# Designing a minibinder for an Acidithiobacillus DUF3293 protein

The target is a DUF3293 domain-containing protein from Acidithiobacillus.

Target sequence: MPSPWQRRTTRKRSVPLPAHTAELISAYQRSSYVCPSLRLNWRIGGSCHGRHGAILGAWNPHSQRQGLWRNLRADRQLERRLRRVGRGAPVTVWGGCASWWEQHYFAAGLDPRTACWLAGAMRQNAWLWLDGRRVFLVCCAE

Starting binder sequence: MIQNFSIPAFIILVALLKAVLDGKISIDELEDKLEKTAKEYGDDDITKEDIDEILKEAEEDLKEE

A model of the two together, with the target as the first chain:
Amino acid sequence: MPSPWQRRTTRKRSVPLPAHTAELISAYQRSSYVCPSLRLNWRIGGSCHGRHGAILGAWNPHSQRQGLWRNLRADRQLERRLRRVGRGAPVTVWGGCASWWEQHYFAAGLDPRTACWLAGAMRQNAWLWLDGRRVFLVCCAE
Amino acid sequence: MIQNFSIPAFIILVALLKAVLDGKISIDELEDKLEKTAKEYGDDDITKEDIDEILKEAEEDLKEE
Repeated sequence: MPSPWQRRTTRKRSVPLPAHTAELISAYQRSSYVCPSLRLNWRIGGSCHGRHGAILGAWNPHSQRQGLWRNLRADRQLERRLRRVGRGAPVTVWGGCASWWEQHYFAAGLDPRTACWLAGAMRQNAWLWLDGRRVFLVCCAE
Repeated sequence: MIQNFSIPAFIILVALLKAVLDGKISIDELEDKLEKTAKEYGDDDITKEDIDEILKEAEEDLKEE
């Protein structure tokens, strides 16, 4: 059975997926965001369980799959940036559905302007805003 | 793409790869630990082919730094 990295990395064609397509938004909406340390699961449009802040990821920029080592390097960069601009250590979140998962971070108390800038810096199509009541999908303009 | 890793196995996999990136374990130690993890969760979860590709990509990716 081929690994996810093998099939994606061997065809280095750079065909950008259109940002914010209905299919891409639907994939986000089907995803669960699992936080084991807080014993919480979040979903877009669902309760944020009283949490305020942002959920950000760095894997697979522009929703284009890349090698696992490149994803983990980007992940480490995001974690370091969150420690510098956030209100403490970010909390690990696993975002995905079915058999596809990516690491994300919940940054408690991170303001949405900083979160939006970071998502763009990490070349992400979107990030999640938690306003204390609901979980929102925030699409990046770029 | 269909990734067949169970969530617990995947979390351990990511932790091991991060340990390599942080210099806490070597590539040789990674191979041993990946094989132990694959046995724990069954070959259908993390396959030998997955391990071989992870190690091959590590050699290529880490040398480029």

All structures and binding outcomes here are computed predictions, and none comes from an experiment.

## Helix 1 and the N-terminal loop

What happens with the binder edits Ile7 to Leu and Leu21 to Met? Ile7 rests on the target's Trp101, while Leu21 lies against its Trp69, Leu72 and Arg73 and makes a backbone hydrogen bond to Arg76. The candidate ranks higher and becomes the current lead. In a shifted pose, Leu7 also reaches target Val34 and Trp94, and Met21 lies against Trp69, Leu72 and Arg76. Fuller nonpolar coverage may explain the gain, though neither edit is tested alone.

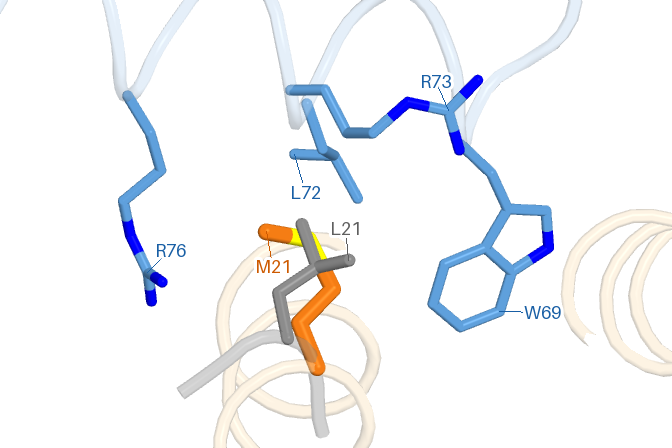
Leu21 to Met beside target Trp69, Leu72, Arg73 and Arg76, with the old side chain gray, the new one orange and target residues blue. These views use one predicted model apiece and draw its polar contacts as dashes; the text counts only contacts that most of the models share.

How do Met1 to Asp and Phe5 to Leu compare? Binder Met1 grazes target Arg65 and Leu68, and Phe5 brushes target Ala98, Ser99 and Trp101. Predicted affinity is about unchanged, so the current lead stays. Asp1 forms a salt bridge with Arg65 while Leu5 remains marginal. A charge pair on a loose terminus may be worth little.

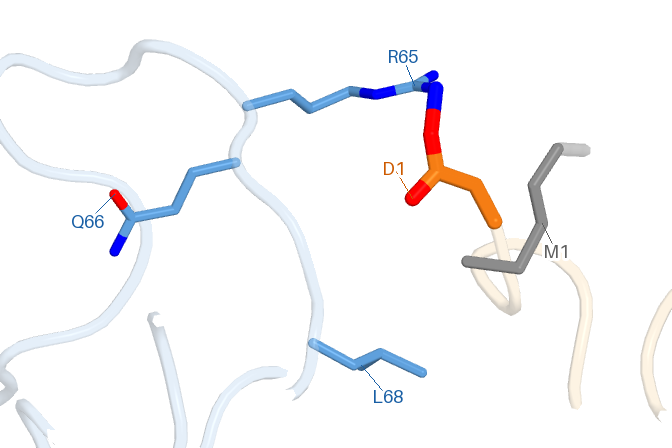
Met1 to Asp near target Arg65, Gln66 and Leu68.

## Around the target's Leu68 and Trp69

What follows from Leu13 to Tyr, Glu57 to Asp and Asp61 to Glu? Binder Leu13 skims target Leu68, and Glu57 skims Gly67, Leu68 and Trp69. Binder Asp61 sits on Trp69 and pairs with target Arg73. This candidate is inferior by the score and is dropped. Glu61 keeps both contacts and Asp57 grazes Trp69, but Tyr13 finds no stable partner. The pose moves, taking binder Gln3 off target Trp100 and binder Leu30 off Trp69, which may account for the decline.

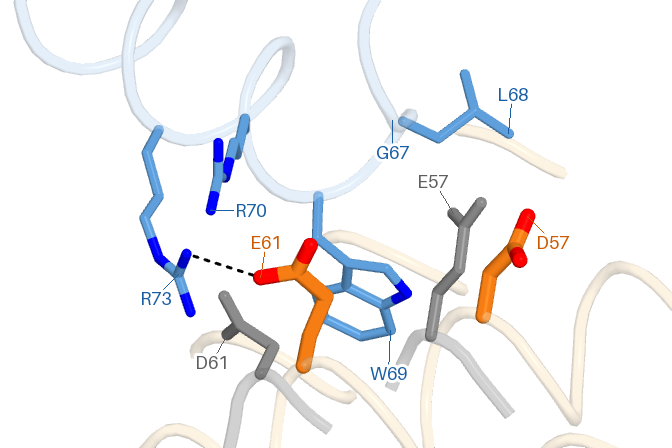
Asp61 to Glu and Glu57 to Asp beside target Gly67, Leu68, Trp69, Arg70 and Arg73.

What about Asp22 to Phe with Ala58 to Ile? Binder Asp22 forms a salt bridge with target Arg76, and Ala58 touches target Trp69. The candidate ranks about level, leaving the current lead in place. Phe22 lies against Arg76 and Ile58 stays on Trp69. The new packing may simply offset the lost charge pair.

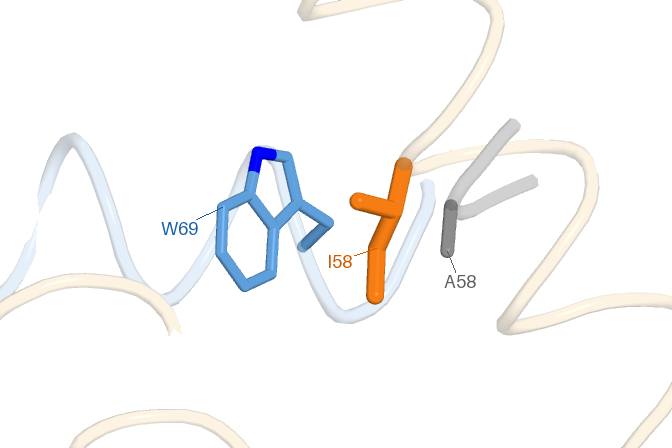
Ala58 to Ile against target Trp69.

Does anything change with Leu13 to Phe and Glu53 to Asp? Binder Leu13 only brushes target Leu68, and Glu53 has no lasting target contact. Predicted binding is much the same, and the edits are not kept. Neither new side chain settles on the target, which probably explains the small effect.

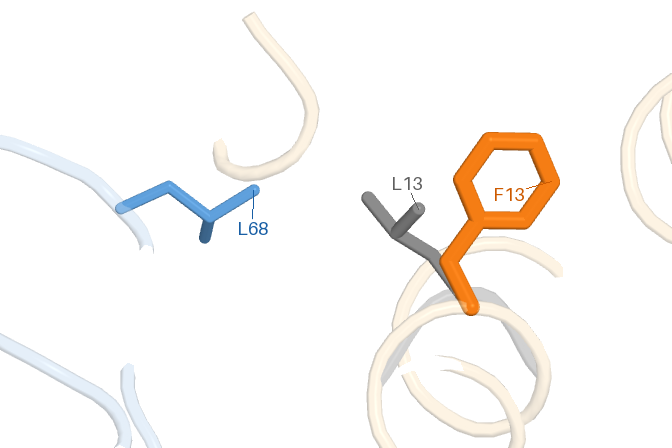
Leu13 to Phe near target Leu68.

## The middle of helix 1

How does the binder fare with Phe10 to Tyr and Leu17 to Ile? Phe10 nestles against target Trp59, Trp94, Trp101 and Glu102, while Leu17 meets target Leu68, Trp69 and Leu72. Predicted affinity falls, and the current lead stands. Tyr10 loses Glu102, Ile17 keeps its partners, and a shifted pose pulls binder Leu7 off target Val34. Either the added hydroxyl or isoleucine's branching near the backbone could disturb the fit.

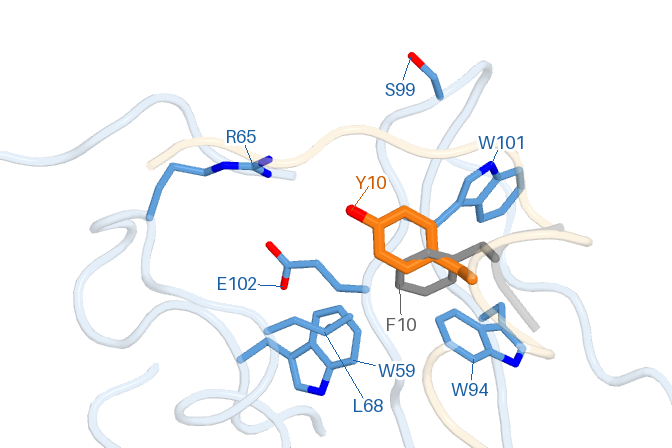
Phe10 to Tyr among target residues including Trp59, Trp94, Trp101 and Glu102.

And Val14 to Ile with Leu30 to Ala? Binder Val14 contacts target Trp59 and Trp94, and Leu30 contacts target Trp69. The candidate ranks lower and is set aside. Ile14 additionally reaches target Leu72, but Ala30 leaves Trp69, and binder Asp61 loses its salt bridge to target Arg73. Crowding at position 14 or weaker support from helix 2 could be responsible.

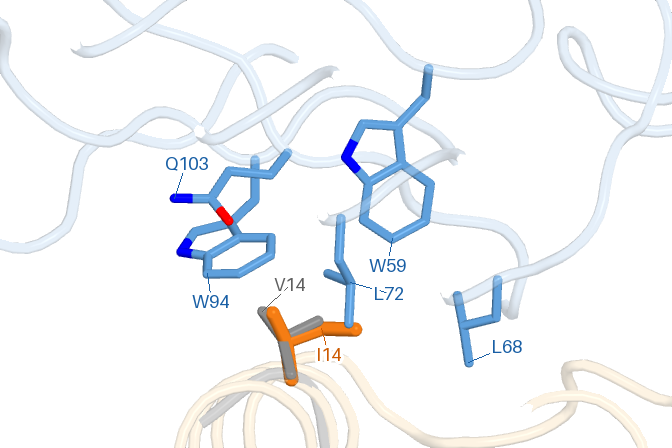
Val14 to Ile beside target Trp59, Leu68, Leu72, Trp94 and Gln103.

## Polar contacts around the core

What comes of Lys18 to Gln and Glu57 to Asp? Binder Lys18 leans on target Leu72, pairs with Asp75 and hydrogen-bonds to Gln103. Binder Glu57 lightly touches target Gly67, Leu68 and Trp69. Superior by the score, this candidate becomes the current lead. Gln18 retains only the Gln103 bond, Asp57 grazes Trp69, and binder Asp61 moves its salt bridge from target Arg73 to Arg70. These contacts do not clearly explain the gain, although removing a positive charge may suit this arginine-rich surface.

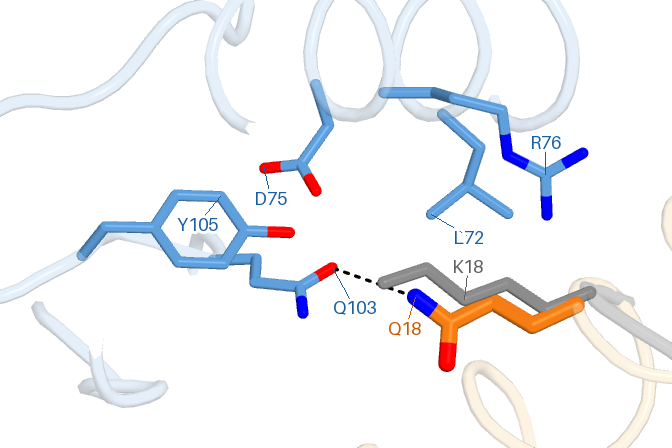
Lys18 to Gln near target Leu72, Asp75, Arg76, Gln103 and Tyr105.

Where do Gln3 to Glu, Leu17 to Met and Asp61 to Gly take the design? Binder Gln3 rests on target Trp100, and Leu17 on target Leu68, Trp69 and Leu72. Binder Asp61 touches Trp69, pairs with target Arg70 and makes a backbone hydrogen bond to Arg73. Predicted binding is stronger, and all three edits enter the current lead. Glu3 adds a salt bridge to target Arg65 and a backbone hydrogen bond to Ser99, while Met17 keeps Leu68 and Leu72. Gly61 hardly touches Trp69, but binder Asp57 now hydrogen-bonds to the backbone of Leu68. Better anchoring of the loop and helix 3 is plausible, with no single edit isolated.

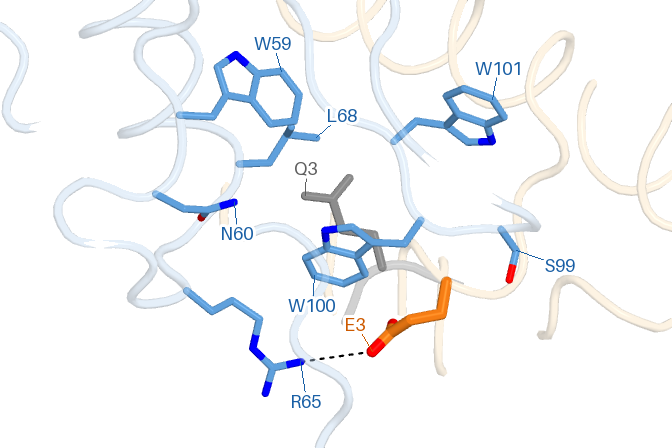
Gln3 to Glu near target residues including Arg65, Ser99 and Trp100.

## The binder's two ends and helix 1

What is the effect of Leu7 to Val and Glu65 to Leu? Binder Leu7 spans target Val34, Trp94 and Trp101, while Glu65 lies against target Trp69 and hydrogen-bonds to it. Predicted affinity falls sharply, so the current lead is retained. The pose changes, Val7 has no stable contact, and Leu65 stays on Trp69 without the hydrogen bond. Valine is probably too short for this patch, though the other edit may contribute.

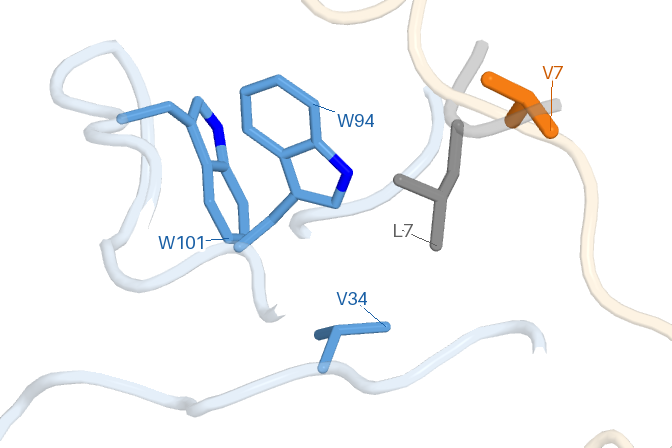
Leu7 to Val facing target Val34, Trp94 and Trp101.

How about Asn4 to Gly with Glu65 to Gln? Binder Asn4 has no regular partner, and Glu65 both touches and hydrogen-bonds to target Trp69. The score is essentially unmoved, and neither edit carries forward. Gly4 makes a backbone-to-backbone hydrogen bond with target Ser99, and Gln65 keeps only the packing on Trp69. This suggests that Glu65's charge and hydrogen bond are dispensable.

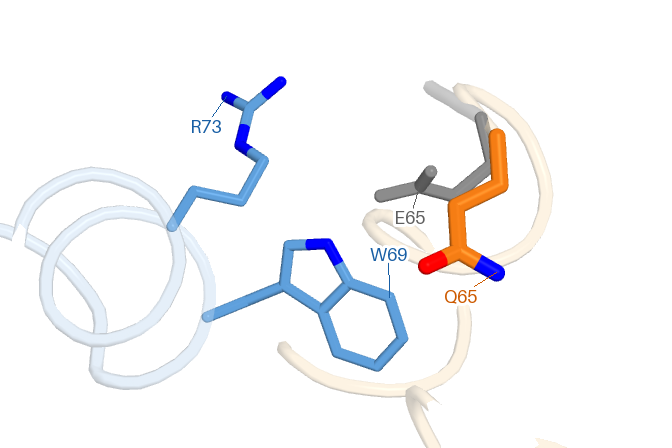
Glu65 to Gln beside target Trp69 and Arg73.

What do Ile2 to Phe, Met17 to Ser and Glu65 to Arg do together? Binder Ile2 touches target Trp100, Met17 covers target Leu68 and Leu72, and Glu65 holds target Trp69. The candidate ranks far lower and is discarded. Phe2 moves to Leu68, Ser17 loses Leu72, and Arg65 of the binder makes no lasting contact. A small polar residue likely leaves the nonpolar core underfilled, and the target's arginines may repel the added positive charge.

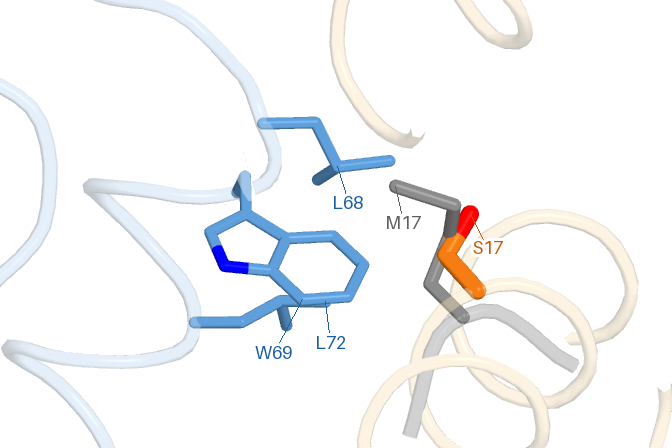
Met17 to Ser near target Leu68, Trp69 and Leu72.

What if Asn4 to Gly and Glu65 to Gln are joined by Phe5 to Ile? Binder Asn4 lacks a stable contact, Phe5 skims target Ser99 and Trp101, and Glu65 hydrogen-bonds to target Trp69. Predicted affinity holds roughly steady, as it did without the Phe5 edit, and the current lead remains. Ile5 makes a backbone hydrogen bond to Trp101, Gly4 grazes target Ala98 and Ser99, and Gln65 lies on Trp69. Position 5 appears tolerant of different nonpolar side chains.

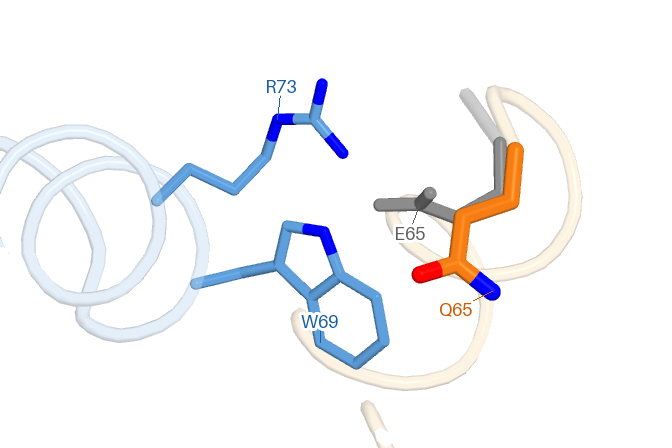
Glu65 to Gln with target Trp69 and Arg73.

How does the interface respond to Phe10 to Leu, Leu13 to Phe and Met21 to Lys? Binder Phe10 meets target Trp59, Trp94 and Trp101, and Leu13 now rests on target Leu68. Binder Met21 spans target Trp69, Leu72, Arg73 and Arg76. Predicted binding is much weaker, and the edits are dropped. In an altered pose, Leu10 keeps its partners, Phe13 only brushes Leu68, and Lys21 loses both arginines. Charge repulsion is a plausible cause, as is the smaller surface that leucine offers the tryptophans.

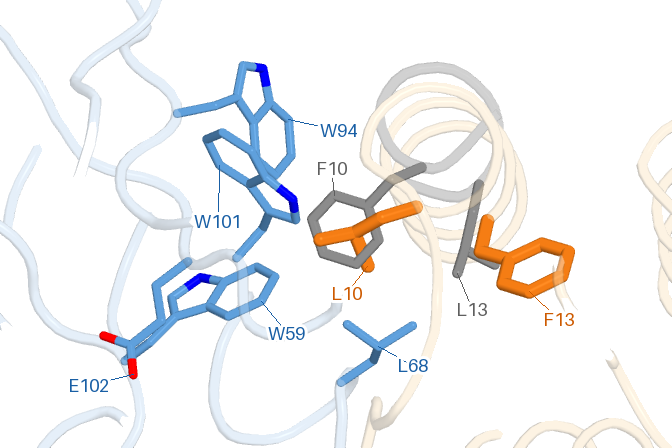
Phe10 to Leu and Leu13 to Phe near target Trp59, Leu68, Trp94, Trp101 and Glu102.

## Helix 3 and the loops

What results from Gly61 to Pro and Glu65 to Asn? Binder Gly61 just reaches target Trp69, while Glu65 lies against it and forms a hydrogen bond. By the score this candidate is far inferior, so the current lead stays. Both positions leave Trp69, with Pro61 grazing target Arg70 and Arg73 and Asn65 grazing Arg80. Proline lacks a backbone NH and may distort helix 3, though Asn's shorter reach could also matter.

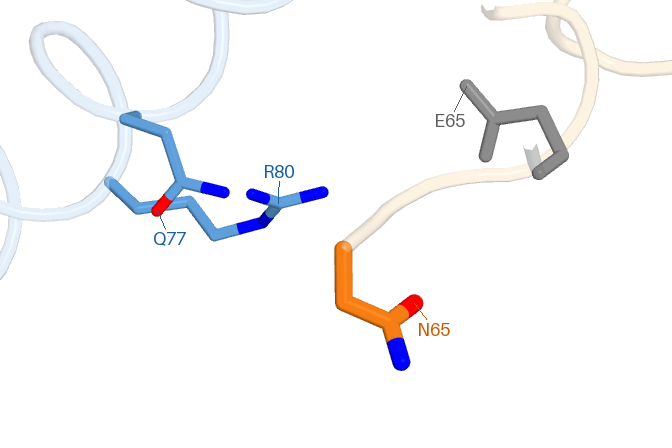
Glu65 to Asn near target Gln77 and Arg80, with the old binder overlaid on the new pose.

What do Ser6 to Thr and Asp44 to Ser bring? Both binder residues sit in loops without consistent target contact. The candidate ranks about the same and is not adopted. Neither replacement engages the target, which probably explains the tie.

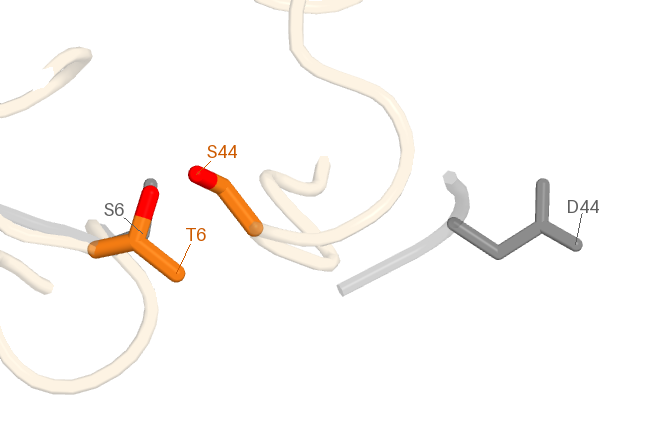
Ser6 to Thr and Asp44 to Ser, with no target residue close enough to draw.

## What the predictions favor

The best design overall carries Gln3 to Glu, Ile7 to Leu, Leu17 to Met, Lys18 to Gln, Leu21 to Met, Glu57 to Asp and Asp61 to Gly. It ranks far higher than the start, and its interface is predicted with confidence.

Final binder sequence: MIENFSLPAFIILVALMQAVMDGKISIDELEDKLEKTAKEYGDDDITKEDIDEILKDAEEGLKEE

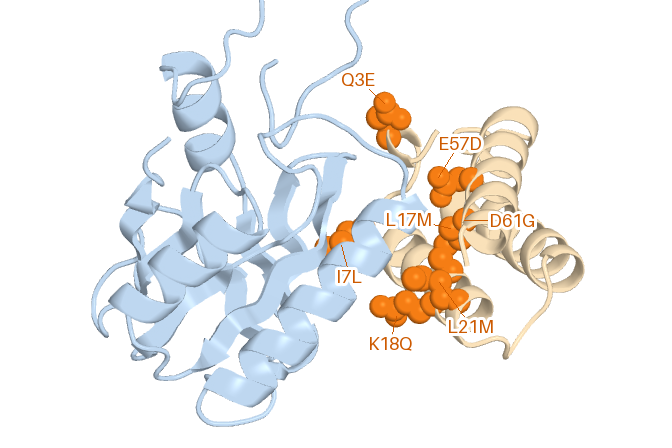
The whole final complex, with the target pale blue, the binder pale orange and side chains that differ from the start as orange spheres.

The predictions favor a nonpolar face on helix 1. Binder Leu7, Phe10, Ile11 and Val14 cover the patch formed by target Val34, Trp59, Trp94 and Trp101. Long, flexible methionines at binder positions 17 and 21 suit the target helix bearing Leu68, Trp69 and Leu72, with binder Val20, Ala58 and Leu62 also enclosing Trp69.

Around that core, the favored side chains are acidic or neutral and polar. Binder Glu3 pairs with target Arg65, Gln18 sits by target Arg76, and Asp57 bonds to the backbone of target Leu68 and Trp69. Either Glu or Gln serves at binder position 65.

Because edits come in groups, the cautions are inferences. The predictions argue against shortening binder positions 7 or 17, replacing Phe10, placing positive charges at 21 or 65 near the target's arginines, and putting proline into helix 3.